# Minibinder variants against a DGQHR domain-containing protein

The target was a bacterial DGQHR domain-containing protein.

Target sequence: MENEKPNRVRYTASNITQNKKRFYSLSVPMEVLSKCCYATPREEDPIEGFQRVLDKKRAMQIAHYIDEEGGTIPSAVILSAQEVADVEVIGKGRTIEFTINPKSFLIIDGQHRVYGFSLAKSTLRIPVIIYTGLTKKEEAILFIDVNSKQKSVPTELLLDIKRMAEREGSVEQILRDIFDTFDESSDSILLGKLSPREKSKNKISRVTFNG

Starting binder sequence: MTKKQLEAIKKLIQVTYIMKLKDFLKRNGRTDDLAKAEAFEEMLLAGIANGEDMAQPFIEFMLSIIQEDDEELAEMAMAFNNQFNDVQEDLEAQ

Predicted starting complex, target first:
């Protein structure tokens, strides 16, 4: 019993095909999701600490909504299965089995919700969509399509910007403006994250940004 | 954080990611794509200096050069979109 193979779970699922893409609709307990999903990796960069604060703040708001306000989570968490998940489809596509592993599923949509689930004390079953068989390009396209909040840049504006590309607009000036913004603030922790060893020189190393 | 600081973070994200993209292309010998990225960088930096939000053109550029198994570039595009959207949402909530 103690030597059994790691965590495989089974859930009833609806098998859905749209434009040759295969995905499964199911419900999964919050505690399972918190163990088998990962978000796009954070890189160590000047804004890393800021992003972690934003992520935690949103996750805590979701956990509070669930635990204290009787909140519901009707929007599906959208996932892309990785090889380590070892997804198996049985029962003529009505049952999906997979391995619980921290890298089993890339989160396409719902990363702050999943983080919130790890902080919440309640237990809920969450609607989930699992895509299988996506390439890395297809994952990126899906991720961006689902999370698109960017406004279109008007063609007229793009033409103006192209003309301006013949002018001043150097990395050094942009970075200086950023540092000046934070020097006007008491938020010294974030400024340390931007350029700890370059702070006395009032610039970030060109090697880091000109790469 | 102030609204001015959040706008500065949006600029930093864009500058950080164009540098990461060029490094990726160099490390992988993608010389033609690197030349395209250097040309796009000029437009990106000019737009940022003019106070423009260049996130959508940048995402479109990254998707235009991504290959089916470009794991690092795929992660880069997703991370950029995610980080930029997070800051934009906080700006709009103020």
């Amino acid at each position: 019993m103690e030597n059994e193979k790691p965590n495989r779970v089974r859930y009833t699922a609806s098998n859905i095909t749209q434009n040759k893409k295969r995905f499964y609709s199911l419900s999964v307990p919050m505690e399972v999701l918190s163990k088998c999903c990962y978000a796009t990796p954070r890189e160590e960069d000047p804004i890393e600490g800021f992003q972690r604060v934003l992520d935690k703040k949103r996750a805590m708001q979701i956990a509070h909504y669930i635990d204290e306000e009787g909140g519901t989570i009707p929007s599906a968490v959208i996932l892309s299965a990785q090889e380590v998940a070892d997804v198996e489809v049985i029962g003529k596509g009505r049952t999906i089995e997979f391995t619980i592993n921290p890298k089993s599923f890339l989160i396409i949509d719902g990363q702050h919700r999943v983080y919130g689930f790890s902080l919440a004390k309640s237990t809920l079953r969450i609607p989930v969509i699992i895509y299988t068989g996506l390439t890395k390009k297809e994952e990126a396209i899906l991720f961006i399509d689902v999370n698109s909040k960017q406004k279109s840049v008007p063609t007229e504006l793009l033409l103006d910007i192209k003309r301006m590309a013949e002018r001043e607009g150097s990395v050094e000036q942009i970075l200086r403006d950023i540092f000046d913004t934070f020097d006007e603030s008491s938020d010294s922790i974030l400024l340390g994250k931007l350029s700890p060893r370059e702070k006395s020189k009032n610039k970030i190393s060109r090697v880091t940004f000109n790469g | 954080m102030t609204k001015k600081q959040l706008e500065a973070i949006k600029k930093l994200i864009q500058v950080t990611y164009i540098m990461k993209l060029k490094d990726f292309l160099k490390r992988n010998g993608r010389t033609d794509d690197l030349a395209k990225a250097e040309a796009f960088e000029e437009m990106l930096l000019a737009g940022i200096a003019n106070g423009e939000d260049m996130a959508q053109p940048f995402i479109e550029f990254m998707l235009s050069i991504i290959q089916e198994d470009d794991e690092e570039l795929a992660e880069m595009a997703m991370a950029f979109n995610n980080q930029f959207n997070d800051v934009q949402e906080d700006l709009e909530a103020q």

All structures and binding outcomes below were computed predictions, and none was measured experimentally.

## Helices 1 and 2

The first step, binder mutation I9M, left predicted affinity about the same and was not kept. In helix 1, methionine met the same target residues as isoleucine (Ile47, Phe50 and Phe182), suggesting that this nonpolar patch accepted either shape.

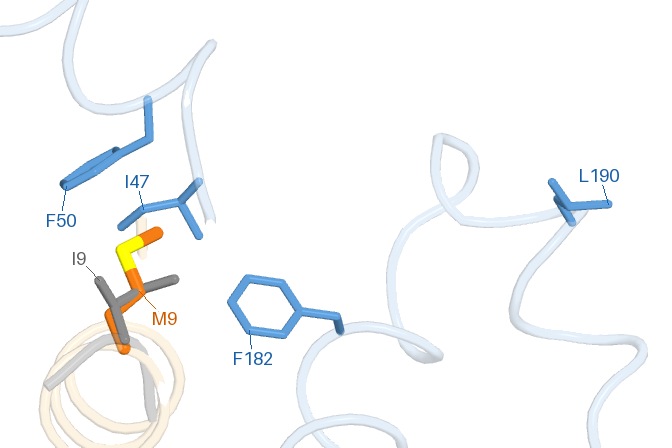
I9M, with the old side chain in gray, the new one in orange, and target Ile47, Phe50 and Phe182 in blue. Each close-up shows one of several predicted models, with close polar atoms joined by dashes; only those that persist from model to model count as bonds in the text.

M43D ranked far worse than the starting design. Met43, in helix 2, had rested against target Ile161 and Lys162, whereas the aspartate variant could not be placed reliably. A short, charged side chain probably could not replace methionine's nonpolar contact, even with a lysine nearby.

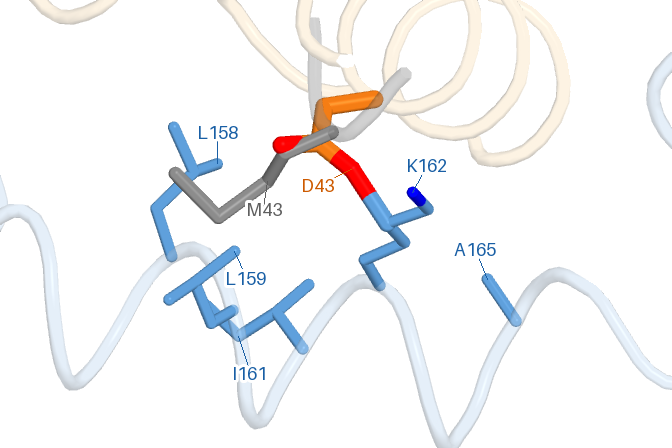
M43D beside target Leu158, Ile161 and Lys162.

## Helix 4 and the connecting loops

E75Y gave a better predicted binder, which became the running best. In helix 4, Glu75 had contacted only target Pro41. Tyrosine kept that contact, reached target Thr40 and Leu106, and hydrogen-bonded to target Tyr38 and Lys136, while binder Glu71 gained a salt bridge to the same lysine. An aromatic ring tipped with a hydroxyl appeared to suit this partly polar, partly nonpolar site.

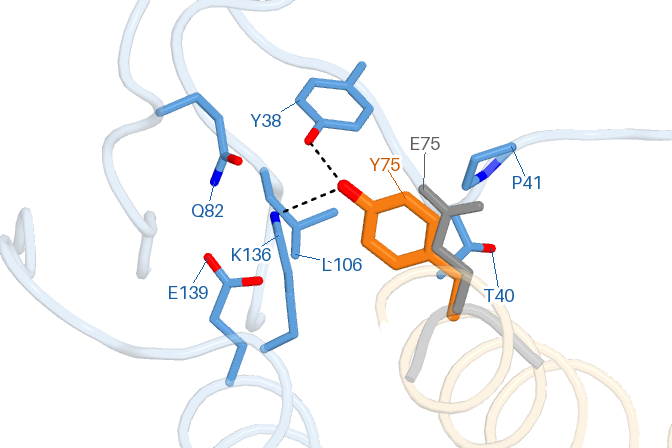
E75Y among target Tyr38, Thr40, Pro41, Leu106 and Lys136.

Added to that design, M54W/Q67A lowered predicted affinity. Loop residue 54 exchanged its contact with target Ile161 for one with Leu158, and binder Met43 also lost Ile161. Loop residue 67 only grazed target Lys137 in either form. Poorer coverage of Ile161 was a plausible cause, although the mutations were not tested separately.

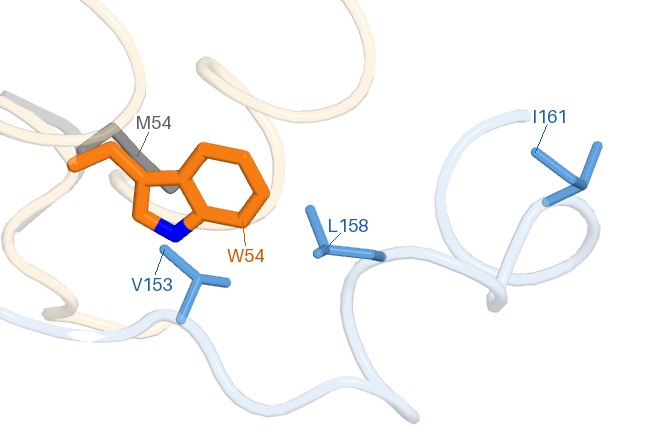
M54W near target Val153, Leu158 and Ile161.

A74W ranked worse than the running best. In helix 4, Ala74 had sat against target Lys136, whereas tryptophan reached target Lys137, Ala140 and Ile141. In the adjacent binder loop, Ile66 lost its contact with Lys137, and Glu68 lost its backbone hydrogen bonds to Lys136 and Lys137. The bulky ring seemed to cost more in loop pairing than it added in packing.

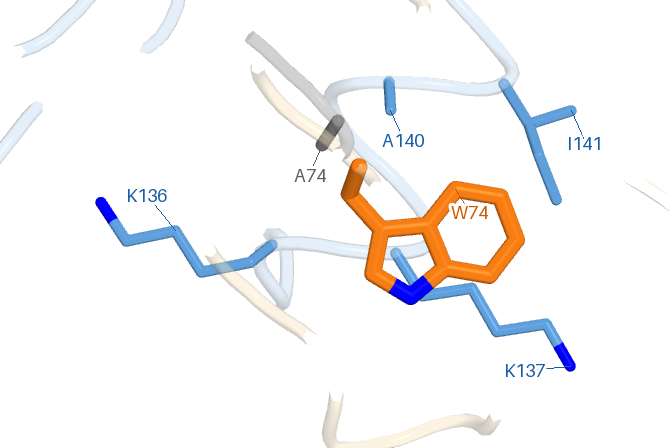
A74W with target Lys136, Lys137, Ala140 and Ile141.

## Helices 2 and 3 and their neighboring loops

G47M made no appreciable difference to predicted affinity and was set aside. Methionine gave this helix 2 position a fuller contact with target Ile161, but binder Glu52 lost that residue and binder Asn50 lost target Met164. The gain and the losses may have offset each other.

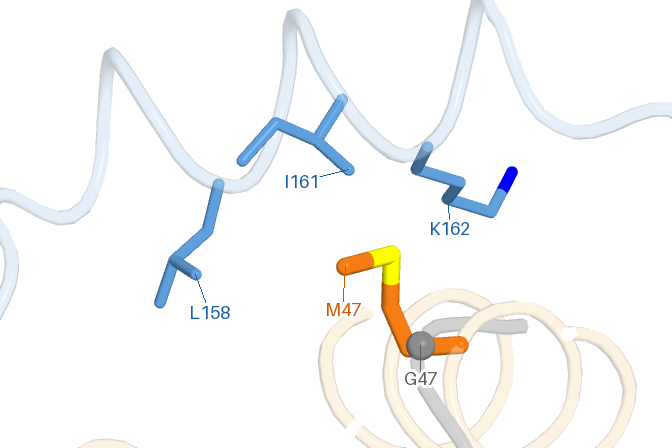
G47M beside target Leu158, Ile161 and Lys162.

I66E was expected to reduce affinity sharply. The loop isoleucine had lain against target Lys137, and no dependable binding arrangement emerged with glutamate. Although glutamate can pair with a lysine's charge, this position more likely relied on nonpolar contact with the lysine's hydrocarbon stem.

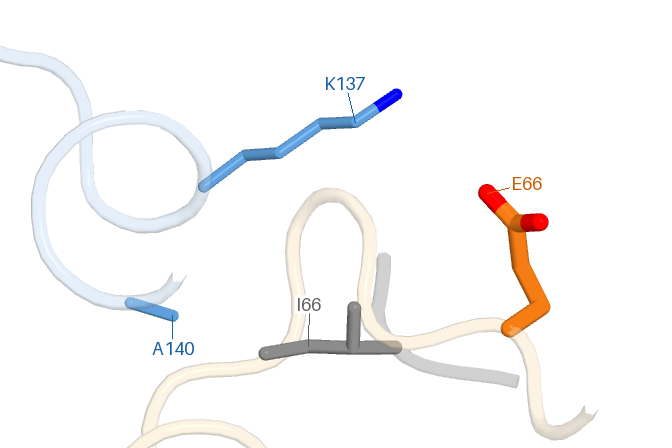
I66E near target Lys137 and Ala140.

P57F ranked level with the running best and was not carried forward. In helix 3, phenylalanine preserved proline's contact with target Val153 and added Leu158. The contacts did not explain why the extra nonpolar surface brought no benefit.

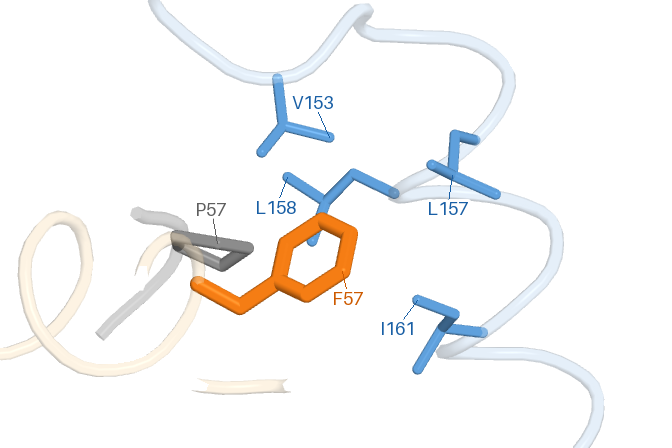
P57F with target Val153, Leu157 and Leu158.

I48W produced a poorer predicted binder. At this helix 2 position, both side chains touched only target Ile174. Contacts elsewhere were both gained and lost, with binder Glu52 leaving target Ile161 and binder Tyr75 leaving target Thr40. The larger ring found no new partner and may have disturbed the wider fit.

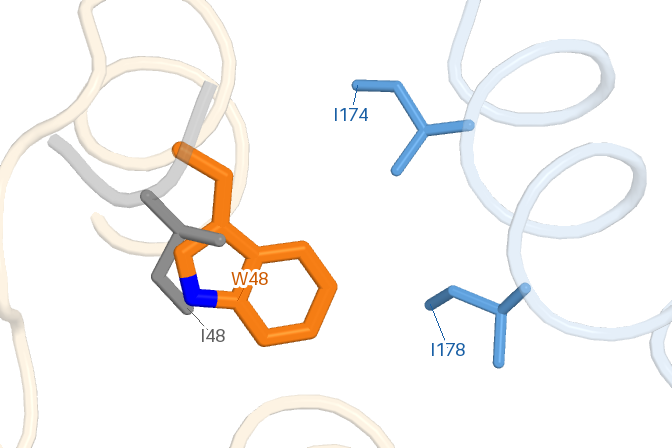
I48W beside target Ile174 and Ile178.

## Contacts across helices 1, 2 and 4

Predicted affinity was lower with M43A/N81H. In helix 4, histidine retained asparagine's contact with target Ile144 and added Phe143, Asn147 and Ser148, but binder Asn85 lost its hydrogen bond to the Asn147 backbone. Alanine scarcely reached target Ile161, where methionine had covered Leu158, Ile161 and Lys162. Lost packing at position 43 would agree with the M43D result, though this step did not isolate it.

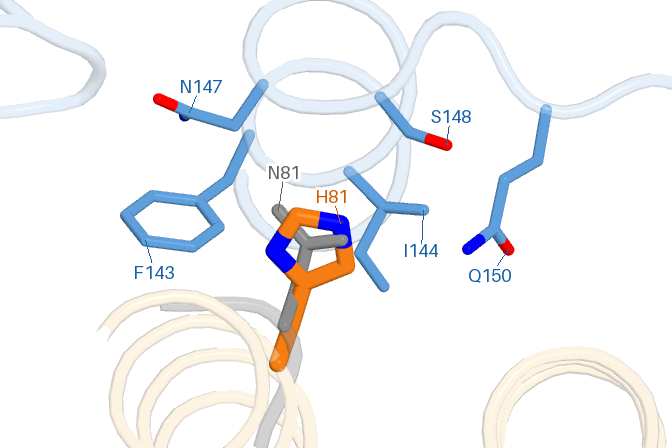
N81H among target Phe143, Ile144, Asn147 and Ser148.

Q5L/E71I ranked worse than the running best. Leu5 in helix 1 stayed against target Phe182 and Ser185 but could not make glutamine's hydrogen bond to the serine. Ile71 in helix 4 still touched target Lys136 but lacked glutamate's salt bridge. Either lost polar interaction, or both, could have accounted for the decline.

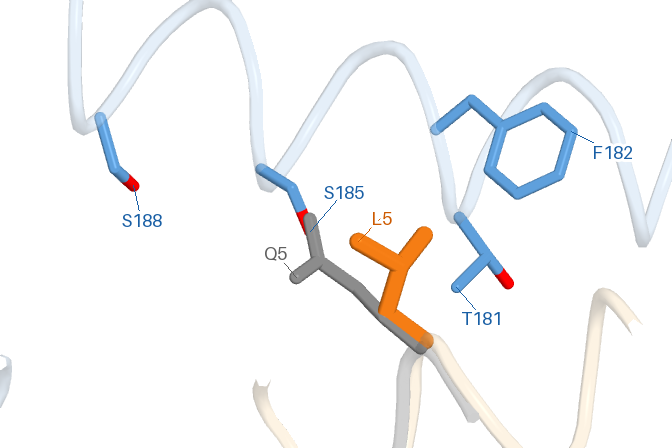
Q5L near target Thr181, Phe182 and Ser185.

E42K was expected to enhance affinity and joined E75Y in the running best. In helix 2, lysine settled against target Ala165, which glutamate had only brushed, while binder Met43 lost its contact with target Ile161. The longer side chain or the reversed charge may have helped, but no new salt bridge appeared and the contacts gave only a partial explanation.

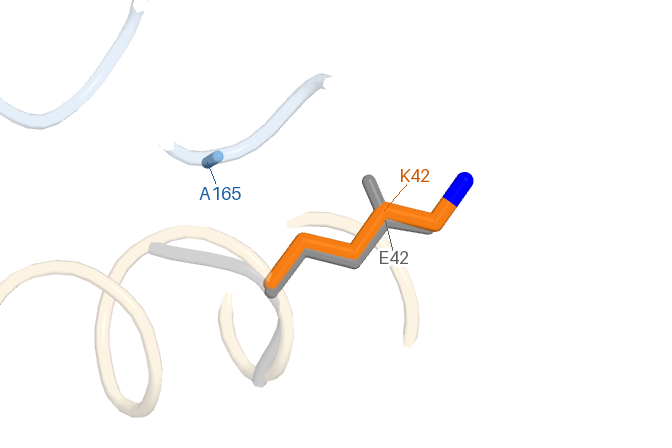
E42K beside target Ala165.

A8F/I66E was a far poorer predicted binder, and its position on the target was uncertain. In helix 1, Ala8 had fitted against target Ile178, Thr181 and Phe182, while loop residue Ile66 had contacted target Lys137. Phenylalanine may have crowded its site, but I66E alone had already ranked far worse, so the effect of A8F remained unknown.

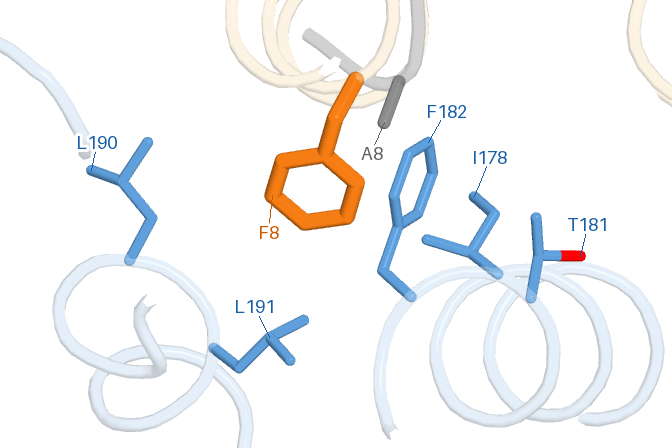
A8F with target Ile178, Thr181 and Phe182.

G47E gave much lower predicted affinity. Glycine had made marginal contact with target Ile161, whereas glutamate formed a salt bridge to target Arg167 and the binder shifted. Binder Met43 lost target Lys162, and binder Ala46 lost target Met164 and Ala165. Since methionine had been tolerated here, charge was a likelier cause than size.

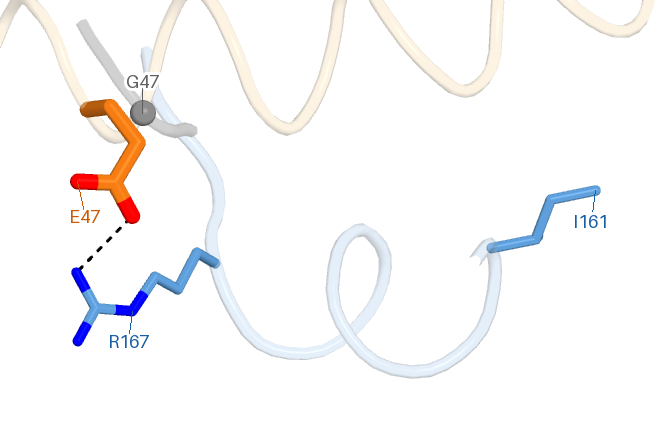
G47E near target Ile161 and Arg167.

## The loop after helix 2, with helices 1 and 4

With E52I/A77I, predicted affinity was higher, and both mutations entered the running best. Loop residue 52 still contacted target Leu157 and Ile161, now without placing a charge against them. In helix 4, Ile77 engaged target Ile144, which alanine had hardly reached, and binder Asn81 gained target Phe143. Both mutations matched nonpolar side chains to nonpolar surfaces, so either could have contributed.

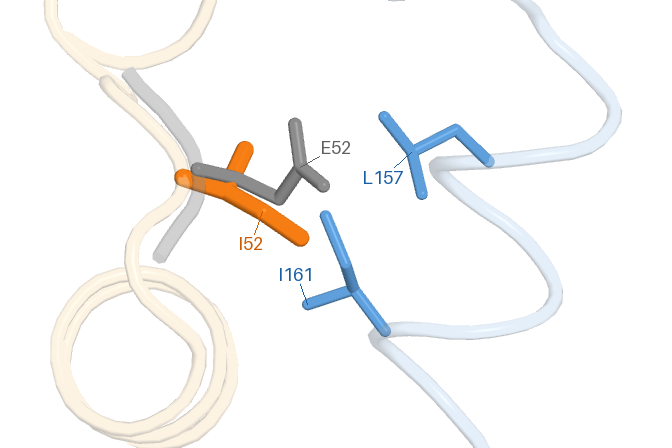
E52I beside target Leu157 and Ile161.

Q14A/N85Q left the ranking essentially unchanged and was not adopted. Position 14 in helix 1 had no persistent target contact in either form. In helix 4, Asn85 had hydrogen-bonded to target Gln150 and the Asn147 backbone, whereas glutamine bonded to the target Lys149 backbone. Binder Asn82 lost its hydrogen bond to target Gln111, but new ones from binder Gln83 and Asp86 to target Asp45 and Gln51, respectively, may have compensated.

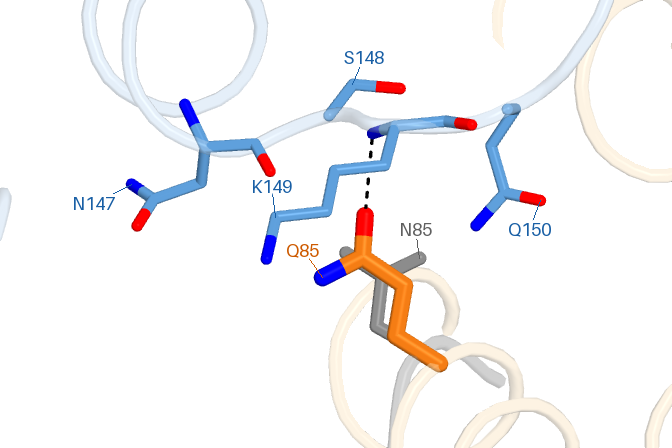
N85Q among target Asn147, Lys149 and Gln150.

## The whole interface

The best design overall carried E42K/E52I/E75Y/A77I and ranked far better than the start.

Final binder sequence: MTKKQLEAIKKLIQVTYIMKLKDFLKRNGRTDDLAKAEAFEKMLLAGIANGIDMAQPFIEFMLSIIQEDDEELAYMIMAFNNQFNDVQEDLEAQ

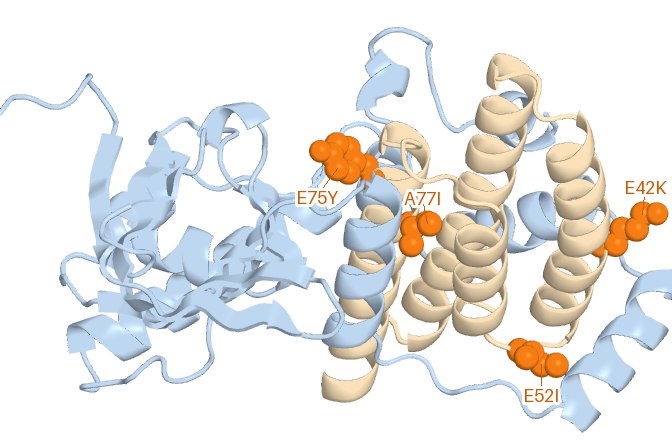
The final complex, with the target in pale blue, the binder in pale orange, and side chains that differ from the start as orange spheres.

The predictions favored medium-sized nonpolar side chains on the binder: Met43 and Ile52 along target Leu157 to Lys162, Ile66 against target Lys137, and Ile77 against target Ile144, although Ile52 and Ile77 were only tested together. They also favored tyrosine at 75, which combined packing with hydrogen bonds, and lysine at 42. Alanine at 74 was preferred to tryptophan, probably because it preserved the backbone pairing of binder Glu68. A paired step supported retaining the polar contacts of binder Gln5 and Glu71.

The predictions disfavored acidic residues at binder positions 43, 47 and 66, and tryptophan at 48, 74 and possibly 54. Extra contact alone, as at 57, was not enough, and a new salt bridge or a larger ring ranked worse when it came at the expense of established contacts.